# Minibinder variants against a TonB C-terminal domain-containing protein

The target was a TonB C-terminal domain-containing protein from Mesorhizobium.

Target sequence: MRFLMTSLLVVCSVSAHARQAVSVERIGGCLVLPVAAVDNHVKAIFEVTLDKAGKVKSVTVVSYGPHSEAAAKAAQQLTKSIQRCWPPGVKTSPMRITVDLSKI

Starting binder sequence: MLSQEEIKEILEIIRKAIDKPELGAENYRTLVYIHKEGKPSEEQQKEIDELIKIINLKWLKEGPMSVTLEPV

Computed backbone of the complex, before any changes:
Amino acid sequence: MRFLMTSLLVVCSVSAHARQAVSVERIGGCLVLPVAAVDNHVKAIFEVTLDKAGKVKSVTVVSYGPHSEAAAKAAQQLTKSIQRCWPPGVKTSPMRITVDLSKI
Amino acid sequence: MLSQEEIKEILEIIRKAIDKPELGAENYRTLVYIHKEGKPSEEQQKEIDELIKIINLKWLKEGPMSVTLEPV
Repeated sequence: MRFLMTSLLVVCSVSAHARQAVSVERIGGCLVLPVAAVDNHVKAIFEVTLDKAGKVKSVTVVSYGPHSEAAAKAAQQLTKSIQRCWPPGVKTSPMRITVDLSKI
Repeated sequence: MLSQEEIKEILEIIRKAIDKPELGAENYRTLVYIHKEGKPSEEQQKEIDELIKIINLKWLKEGPMSVTLEPV
């Protein structure tokens, strides 16, 4: 009983981590980053909500940095790319996605 | 405005330099410029999308770019 529960928990953890890594790769590879986001080393957090059909209902900017008009506009432009790139397999809503270009 | 022959030459230069990480941001700017301000053919647009994806994935793998997901 303990071995089965332990093995099941480990397998589920690895599978969930692998699926998240695949989803991150699909989103990250799909994004078209605004040049201002790259040039200003923008880090931004977004909230993504889905409708009942699992389609993206909204993508809103939760926070962004550095605090400048260029970064704010770049974060807003990124919402369109996130919506376009949202994979059908990510069904959790609401979800936060962080795009961090601060070290580029 | 860039001609399709000029776009072809630029894409070749970028493809040959794609493995040089110090050129990643410059190559990215050029790809976005061609996409936005040029008139690439449908096939050239597909190559632009592929090259953008390659740069993004290298940045994700090597660590300067990160993308994370977190349930609220």

Nothing here was measured: the structures and effects on binding are a prediction model's presumably reasonable guesses.

## Trial 1

Binder Asn56 to Arg lowered predicted affinity relative to the starting design, which remained the template. From the binder's third helix, Asn56 had hydrogen-bonded to the backbone of target Gly28 and Leu31. Arginine kept those bonds, added one to target Gly29 and reached Leu33, but nearby binder Lys53 and Leu57 lost contact with target Gly29 and Glu25, respectively. The longer side chain may have disturbed how the helix sat.

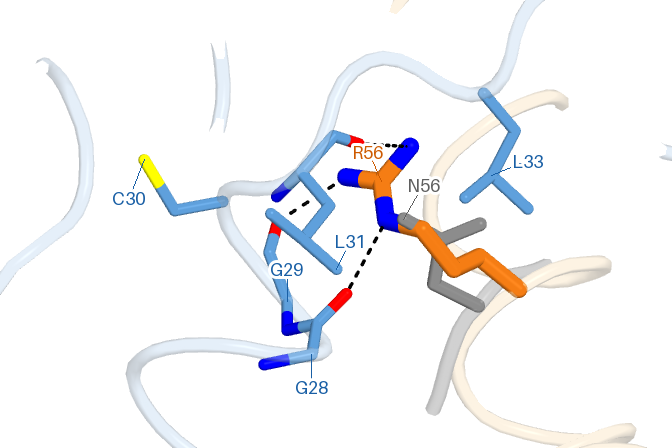
Binder Asn56 (gray) to Arg (orange), with target Gly28, Gly29, Leu31 and Leu33 in blue. In every panel, a dashed line is a polar contact in that particular model; only those that persist from model to model count as bonds in the text.

## Trial 2

With binder Asn56 to Trp and Leu69 to Phe, predicted affinity fell sharply. Tryptophan lay against target Leu31, Val32 and Leu33 without asparagine's hydrogen bonds. On the binder's strand, Phe69 occupied leucine's hydrophobic patch, around target Val24, Ile27, Trp86 and Ile97, but lost a backbone hydrogen bond to target Gln20. Either ring could have been too bulky, and neither was kept.

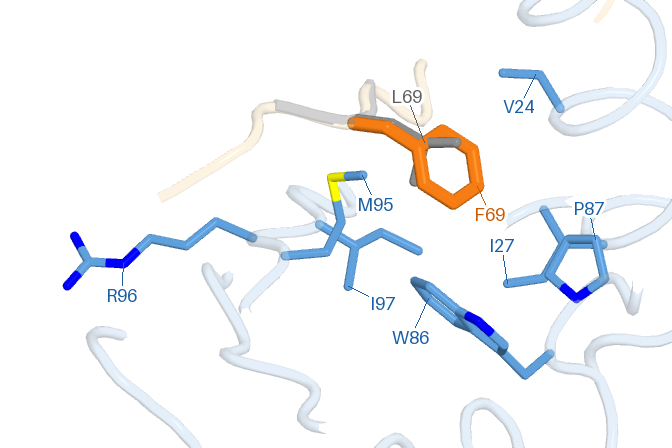
Binder Leu69 to Phe, with target Val24, Ile27, Trp86, Met95 and Ile97.

## Trial 3

Binder Pro64 to Leu and Thr68 to Ile together scored above the template, and both were carried forward. In the loop before the strand, Leu64 retained proline's contact with target Ile104 and also reached Lys103. Ile68 made the same backbone hydrogen bond to target Thr98 as threonine had. Isoleucine suits a strand, but the contacts did not reveal which mutation helped.

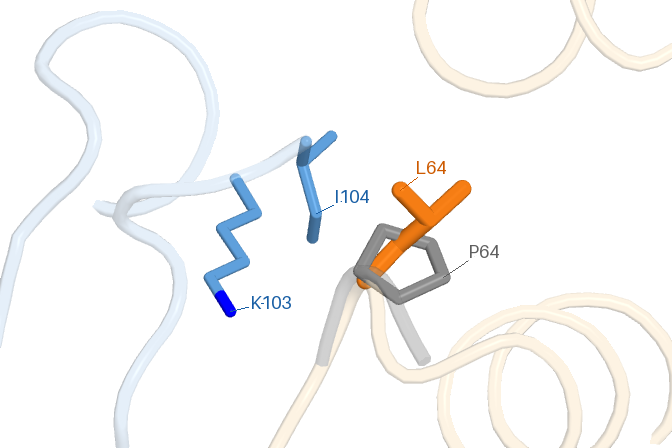
Binder Pro64 to Leu, beside target Lys103 and Ile104.

## Trial 4

This trial combined binder Ala25 to Lys, Gly38 to Lys and Leu64 to Pro. Predicted affinity rose, and the variant became the template. In the second helix, Ala25 had only grazed target Val38, whereas lysine rested against it and hydrogen-bonded to the backbone of target Ile104. Binder position 38, in a loop, made no lasting target contact before or after, and the restored Pro64 gave up target Lys103. The reach of Lys25 was a plausible contributor, though its share could not be separated.

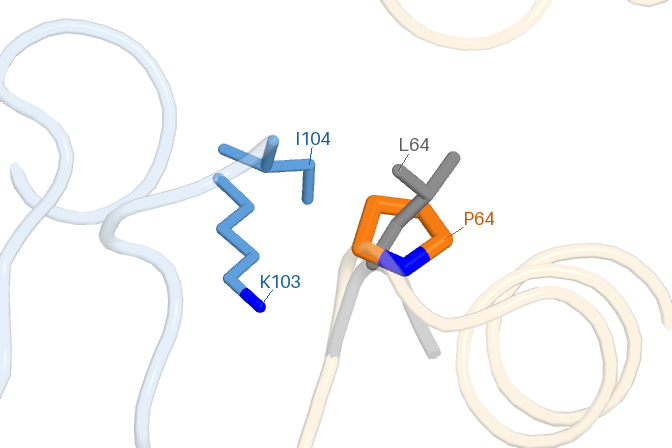
Binder Leu64 to Pro, beside target Lys103 and Ile104.

## Trial 5

Binder Leu60 to Met with Met65 to Ile scored about level with the template, which was retained. Met60, in the third helix, added target Val24 to leucine's contact with Gly28. In the following loop, Ile65 stayed against target Leu101 but exchanged Leu33 for Ile104. Both positions remained hydrophobic, which may have been enough for this nonpolar surface.

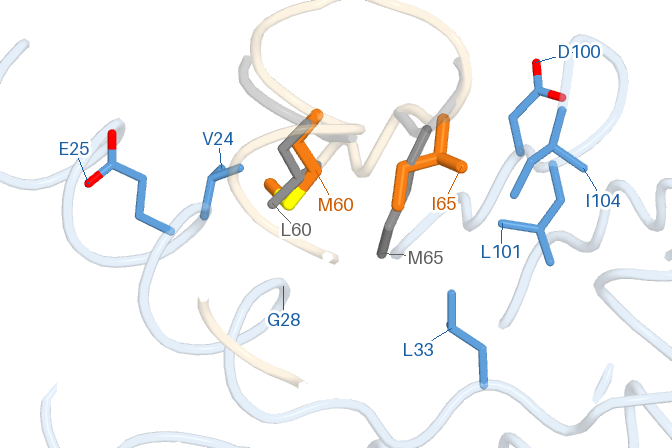
Binder Leu60 to Met and Met65 to Ile, with target Val24, Gly28, Leu33, Leu101 and Ile104.

## Trial 6

On changing binder Asn56 to Gln, predicted affinity fell, so asparagine stayed. Glutamine preserved the hydrogen bonds to target Gly28 and Leu31 and also touched Leu33. In the second helix, however, binder Arg29 lost target Val35, and binder Val32 lost the target's own Val32. As with arginine, the bonds alone were insufficient, suggesting that even an extra methylene unsettled the fit against the target backbone.

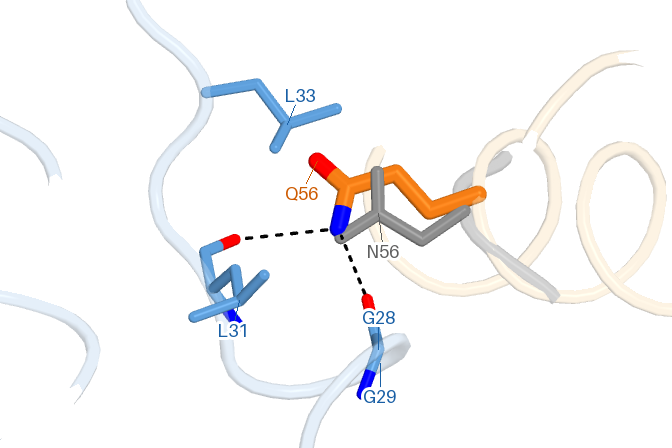
Binder Asn56 to Gln, with target Gly28, Gly29, Leu31 and Leu33.

## Trial 7

Binder Asp49 to Leu raised predicted affinity and entered the template. The aspartate, in the third helix, had made no consistent target contact. Leucine only brushed target Val32, but binder Ile52 now settled against that valine too. Replacing a charge with a helix-friendly hydrophobic residue probably gave the valine better surroundings, and may also have steadied the helix.

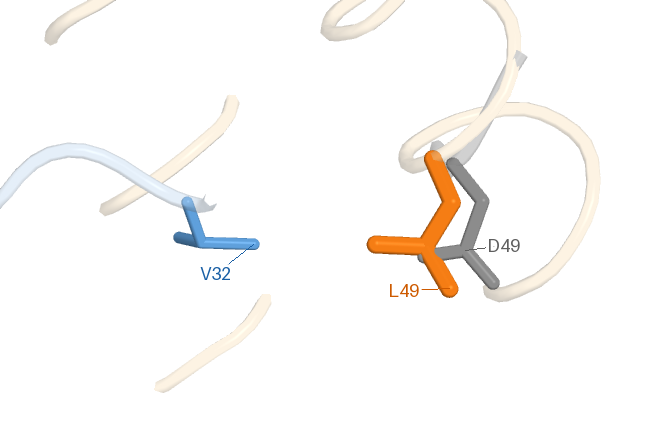
Binder Asp49 to Leu, near target Val32.

## Trial 8

A variant with binder Leu49 to Trp, Asn56 to Leu and Ser66 to Val scored below the template and was dropped. Trp49 engaged target Val32 more fully, while binder Val32 and Ile52 both lost it. Leu56 touched target Gly29 and Leu33, but its side chain could not hydrogen-bond. Val66 preserved the strand's backbone pairing with target Asp100. The missing asparagine bonds were a likely cost, though crowding by tryptophan could also have mattered.

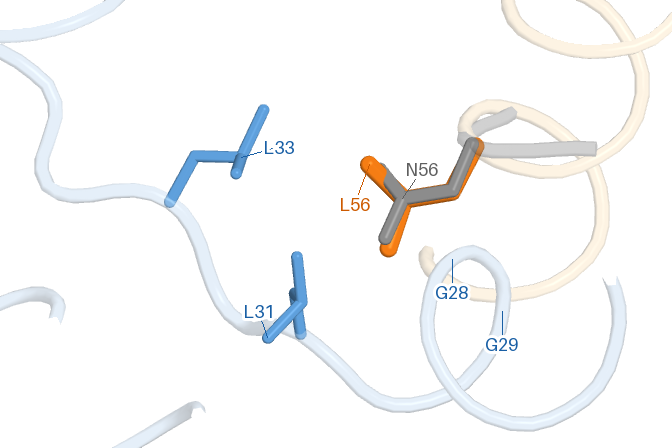
Binder Asn56 to Leu, with target Gly28, Gly29, Leu31 and Leu33.

## Trial 9

Binder Lys36 to Asp, Lys53 to Glu and Pro64 to Lys left predicted affinity essentially unchanged, and none was adopted. In the second helix, Asp36 lost lysine's glancing contact with target Val32, which binder His35 now met. Glu53 lay against target Gly29 just as lysine had, despite the reversed charge. Lys64 added contact with target Lys103 and a backbone hydrogen bond with Ile104, to no net benefit.

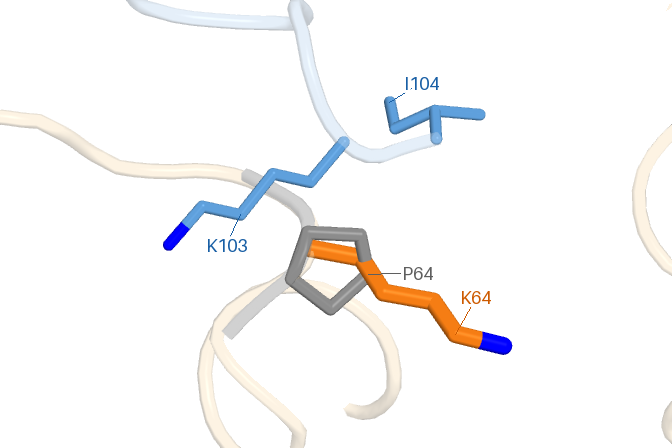
Binder Pro64 to Lys, beside target Lys103 and Ile104.

## Trial 10

With binder Lys25 to Val alone, predicted affinity held steady, and the template kept lysine. Valine still touched target Val38 but lost both the packing and the hydrogen bond with Ile104. Those interactions therefore looked dispensable. If position 25 had helped in trial 4, covering target Val38 was the likelier reason.

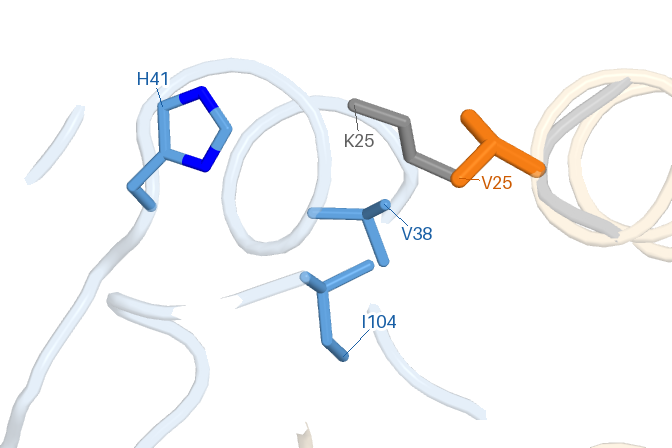
Binder Lys25 to Val, with target Val38, His41 and Ile104.

## Trial 11

Pairing binder Pro64 to Trp with Leu69 to Ile gave a design that scored on a par with the template and did not replace it. Trp64 spanned target Lys103 and Ile104, as leucine and lysine had. Ile69 held on to target Val24, Ile27 and Ile97 while trading Trp86 for Val22. The patch seemed to accept a differently branched aliphatic side chain of the same size.

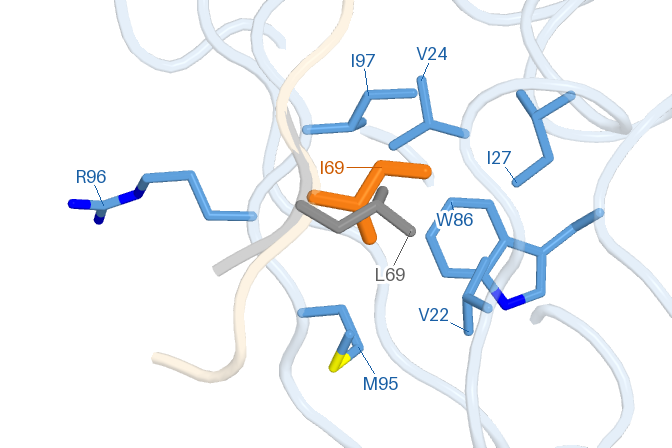
Binder Leu69 to Ile, with target Val22, Val24, Ile27, Trp86 and Ile97.

## Trial 12

Binder Arg29 to Glu, Val32 to Thr and Trp59 to Tyr scored far below the template and were discarded. Glu29 still touched target Val35 but lost the salt bridge to target Asp39, putting a like charge in its vicinity. The more polar Thr32 lost target Val35 and scarcely reached target Val32. In the third helix, Tyr59 kept target Ile104 but no longer covered Leu33. Charge pairing and hydrophobic contact were reduced together, so no single mutation could be blamed.

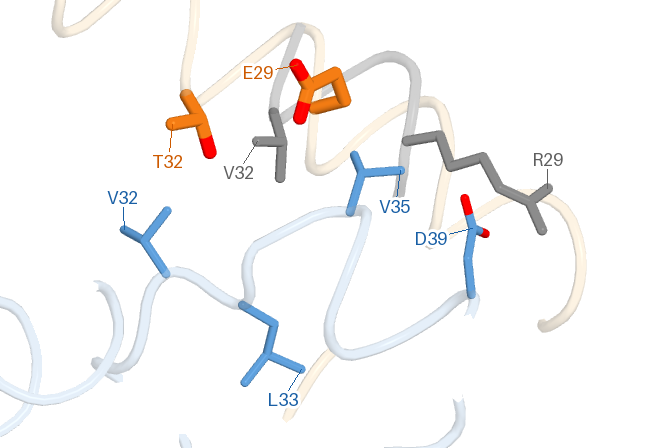
Binder Val32 to Thr and Arg29 to Glu, with target Val32, Leu33, Val35 and Asp39.

## Trial 13

After binder Lys25 to Tyr and Leu57 to Thr, predicted affinity fell, and the template stood. Tyr25 kept contact with target Val38 and Ile104, hydrogen-bonding to Asp39 instead of the Ile104 backbone. Leu57 had lain against the target helix at Glu25 and Gly29, which the shorter threonine only skimmed. Since position 25 had tolerated valine, and threonine is a poorer helix former than leucine, position 57 was the likelier cause, though it was not tested alone.

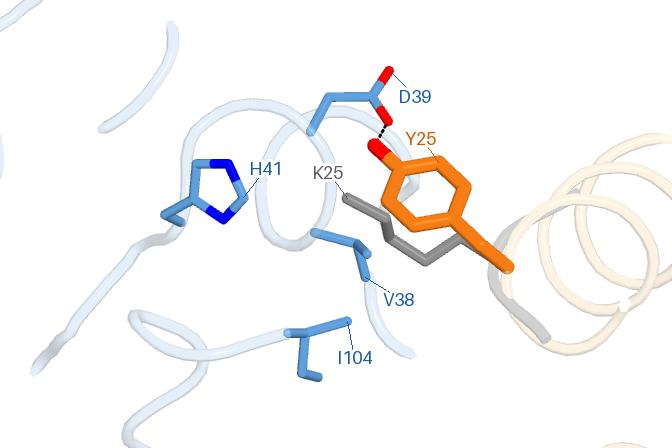
Binder Lys25 to Tyr, with target Val38, Asp39, His41 and Ile104.

## Trial 14

The mutations were binder Tyr28 to Ala and Leu69 to Val. Predicted affinity fell steeply, and neither was kept. From the second helix, Tyr28 had hydrogen-bonded to the backbone of target Leu33 and leaned against Leu33 and Val38, all of which alanine lost. Val69 kept target Trp86 and Ile97 and gained Val22, but lost Val24 and Ile27.

Binder Lys25 and Arg29 also lost packing, while binder Glu9, Ile10 and Glu12 picked up contacts around target Val32 and Val35. This suggested that the whole binder had shifted, to which either truncation could have contributed.

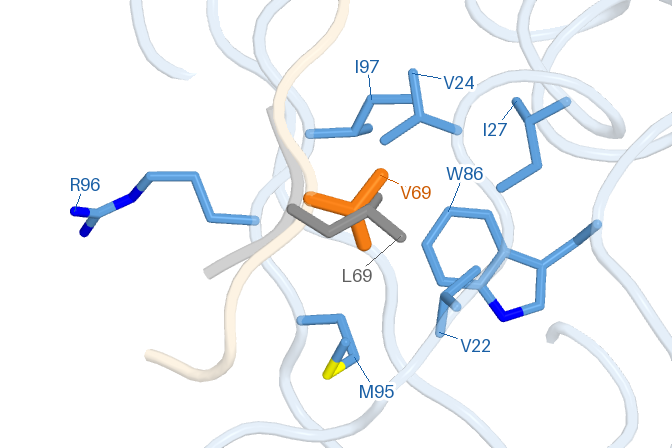
Binder Leu69 to Val, with target Val22, Val24, Ile27, Trp86 and Ile97.

## Trial 15

Binder Lys53 to Glu and Pro64 to Lys made no appreciable difference to predicted affinity and were not carried forward. Glu53 again rested on target Gly29, and Lys64 touched target Lys103 and Ile104, this time without the backbone hydrogen bond. The similar outcome in trial 9 implied that its extra mutation, Lys36 to Asp, had mattered little.

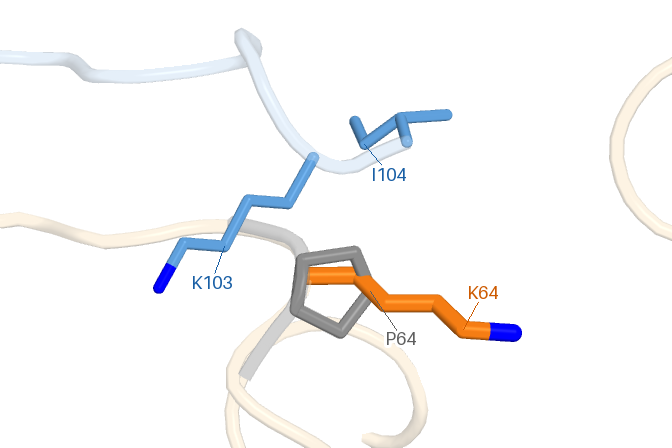
Binder Pro64 to Lys, with target Lys103 and Ile104.

## Trial 16

Combining binder Lys36 to Asp, Leu60 to Met and Pro64 to Lys scored about the same as the template, which stayed in place. Binder His35 again met target Val32 as position 36 lost it. Met60 extended to target Val24, and Lys64 reached target Lys103 and paired with the backbone of Ile104. These familiar added contacts once more brought no predicted advantage.

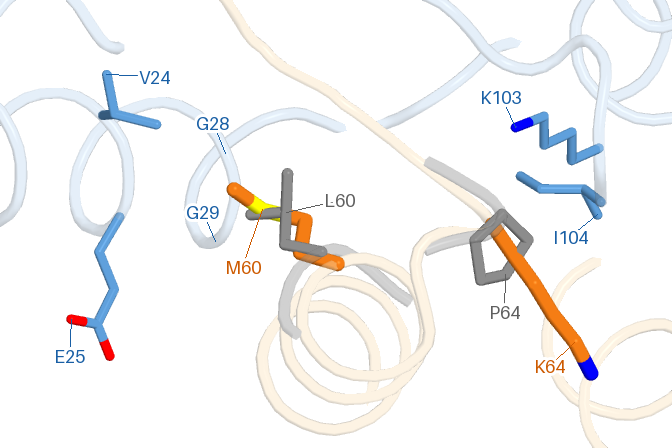
Binder Pro64 to Lys and Leu60 to Met, with target Val24, Gly28, Lys103 and Ile104.

## Trial 17

With binder Met65 to Ile and Leu69 to Ile, predicted affinity stayed roughly level, and the template was retained. Ile65 kept target Leu101 and swapped Leu33 for Ile104, while Ile69 swapped target Trp86 for Val22. As in trials 5 and 11, exchanging one hydrophobic partner for another appeared to cost little.

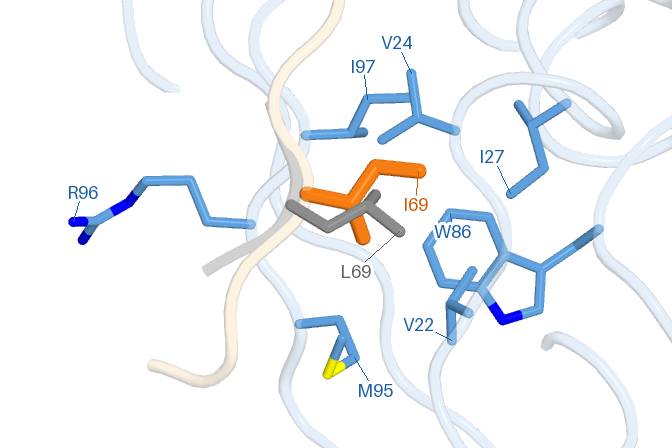
Binder Leu69 to Ile, among target Val22, Val24, Ile27, Trp86 and Ile97.

## The final design

The best design was the template from trial 7, differing from the start by binder Ala25 to Lys, Gly38 to Lys, Asp49 to Leu and Thr68 to Ile. It scored far above the start, and its interface was predicted with confidence. Of these mutations, only Asp49 to Leu was shown to raise predicted affinity on its own.

Final binder sequence: MLSQEEIKEILEIIRKAIDKPELGKENYRTLVYIHKEKKPSEEQQKEILELIKIINLKWLKEGPMSVILEPV

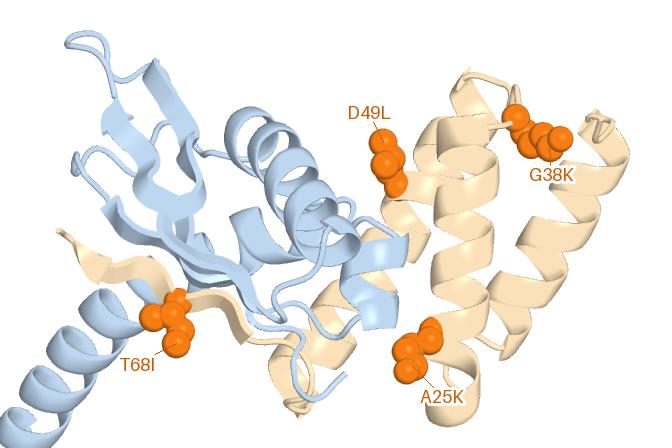
The final complex, with the target pale blue, the binder pale orange and side chains that differ from the start as orange spheres.

## What this target wants from a binder

The predictions favored two binder helices covering the target from Glu25 to Asp39, plus a strand whose residues 66, 68, 70 and 72 paired with the backbone of target Asp100, Thr98, Arg96 and Pro94.

The clearest preference was for a short, polar asparagine at binder position 56, bonding to the backbone of target Gly28 and Leu31. Every variant replacing it scored below its template, even when the bonds survived. Leucine was preferred to aspartate at binder position 49, beside target Val32.

Evidence from combined mutations also favored keeping binder Tyr28 and Trp59 against target Leu33, binder Arg29 opposite target Asp39, and hydrophobic side chains at binder Val32 and Leu57. At binder position 69, leucine or isoleucine suited the patch around target Val24, Ile27 and Ile97. Binder positions 36, 53 and 64 were permissive, 25 accepted valine, and 60 and 65 took conservative hydrophobic swaps.

The predictions argued against lengthening binder residue 56 or removing its polarity and, less directly, against an acid at 29, smaller side chains at 28, 57 or 59, a polar one at 32, and phenylalanine or valine at 69.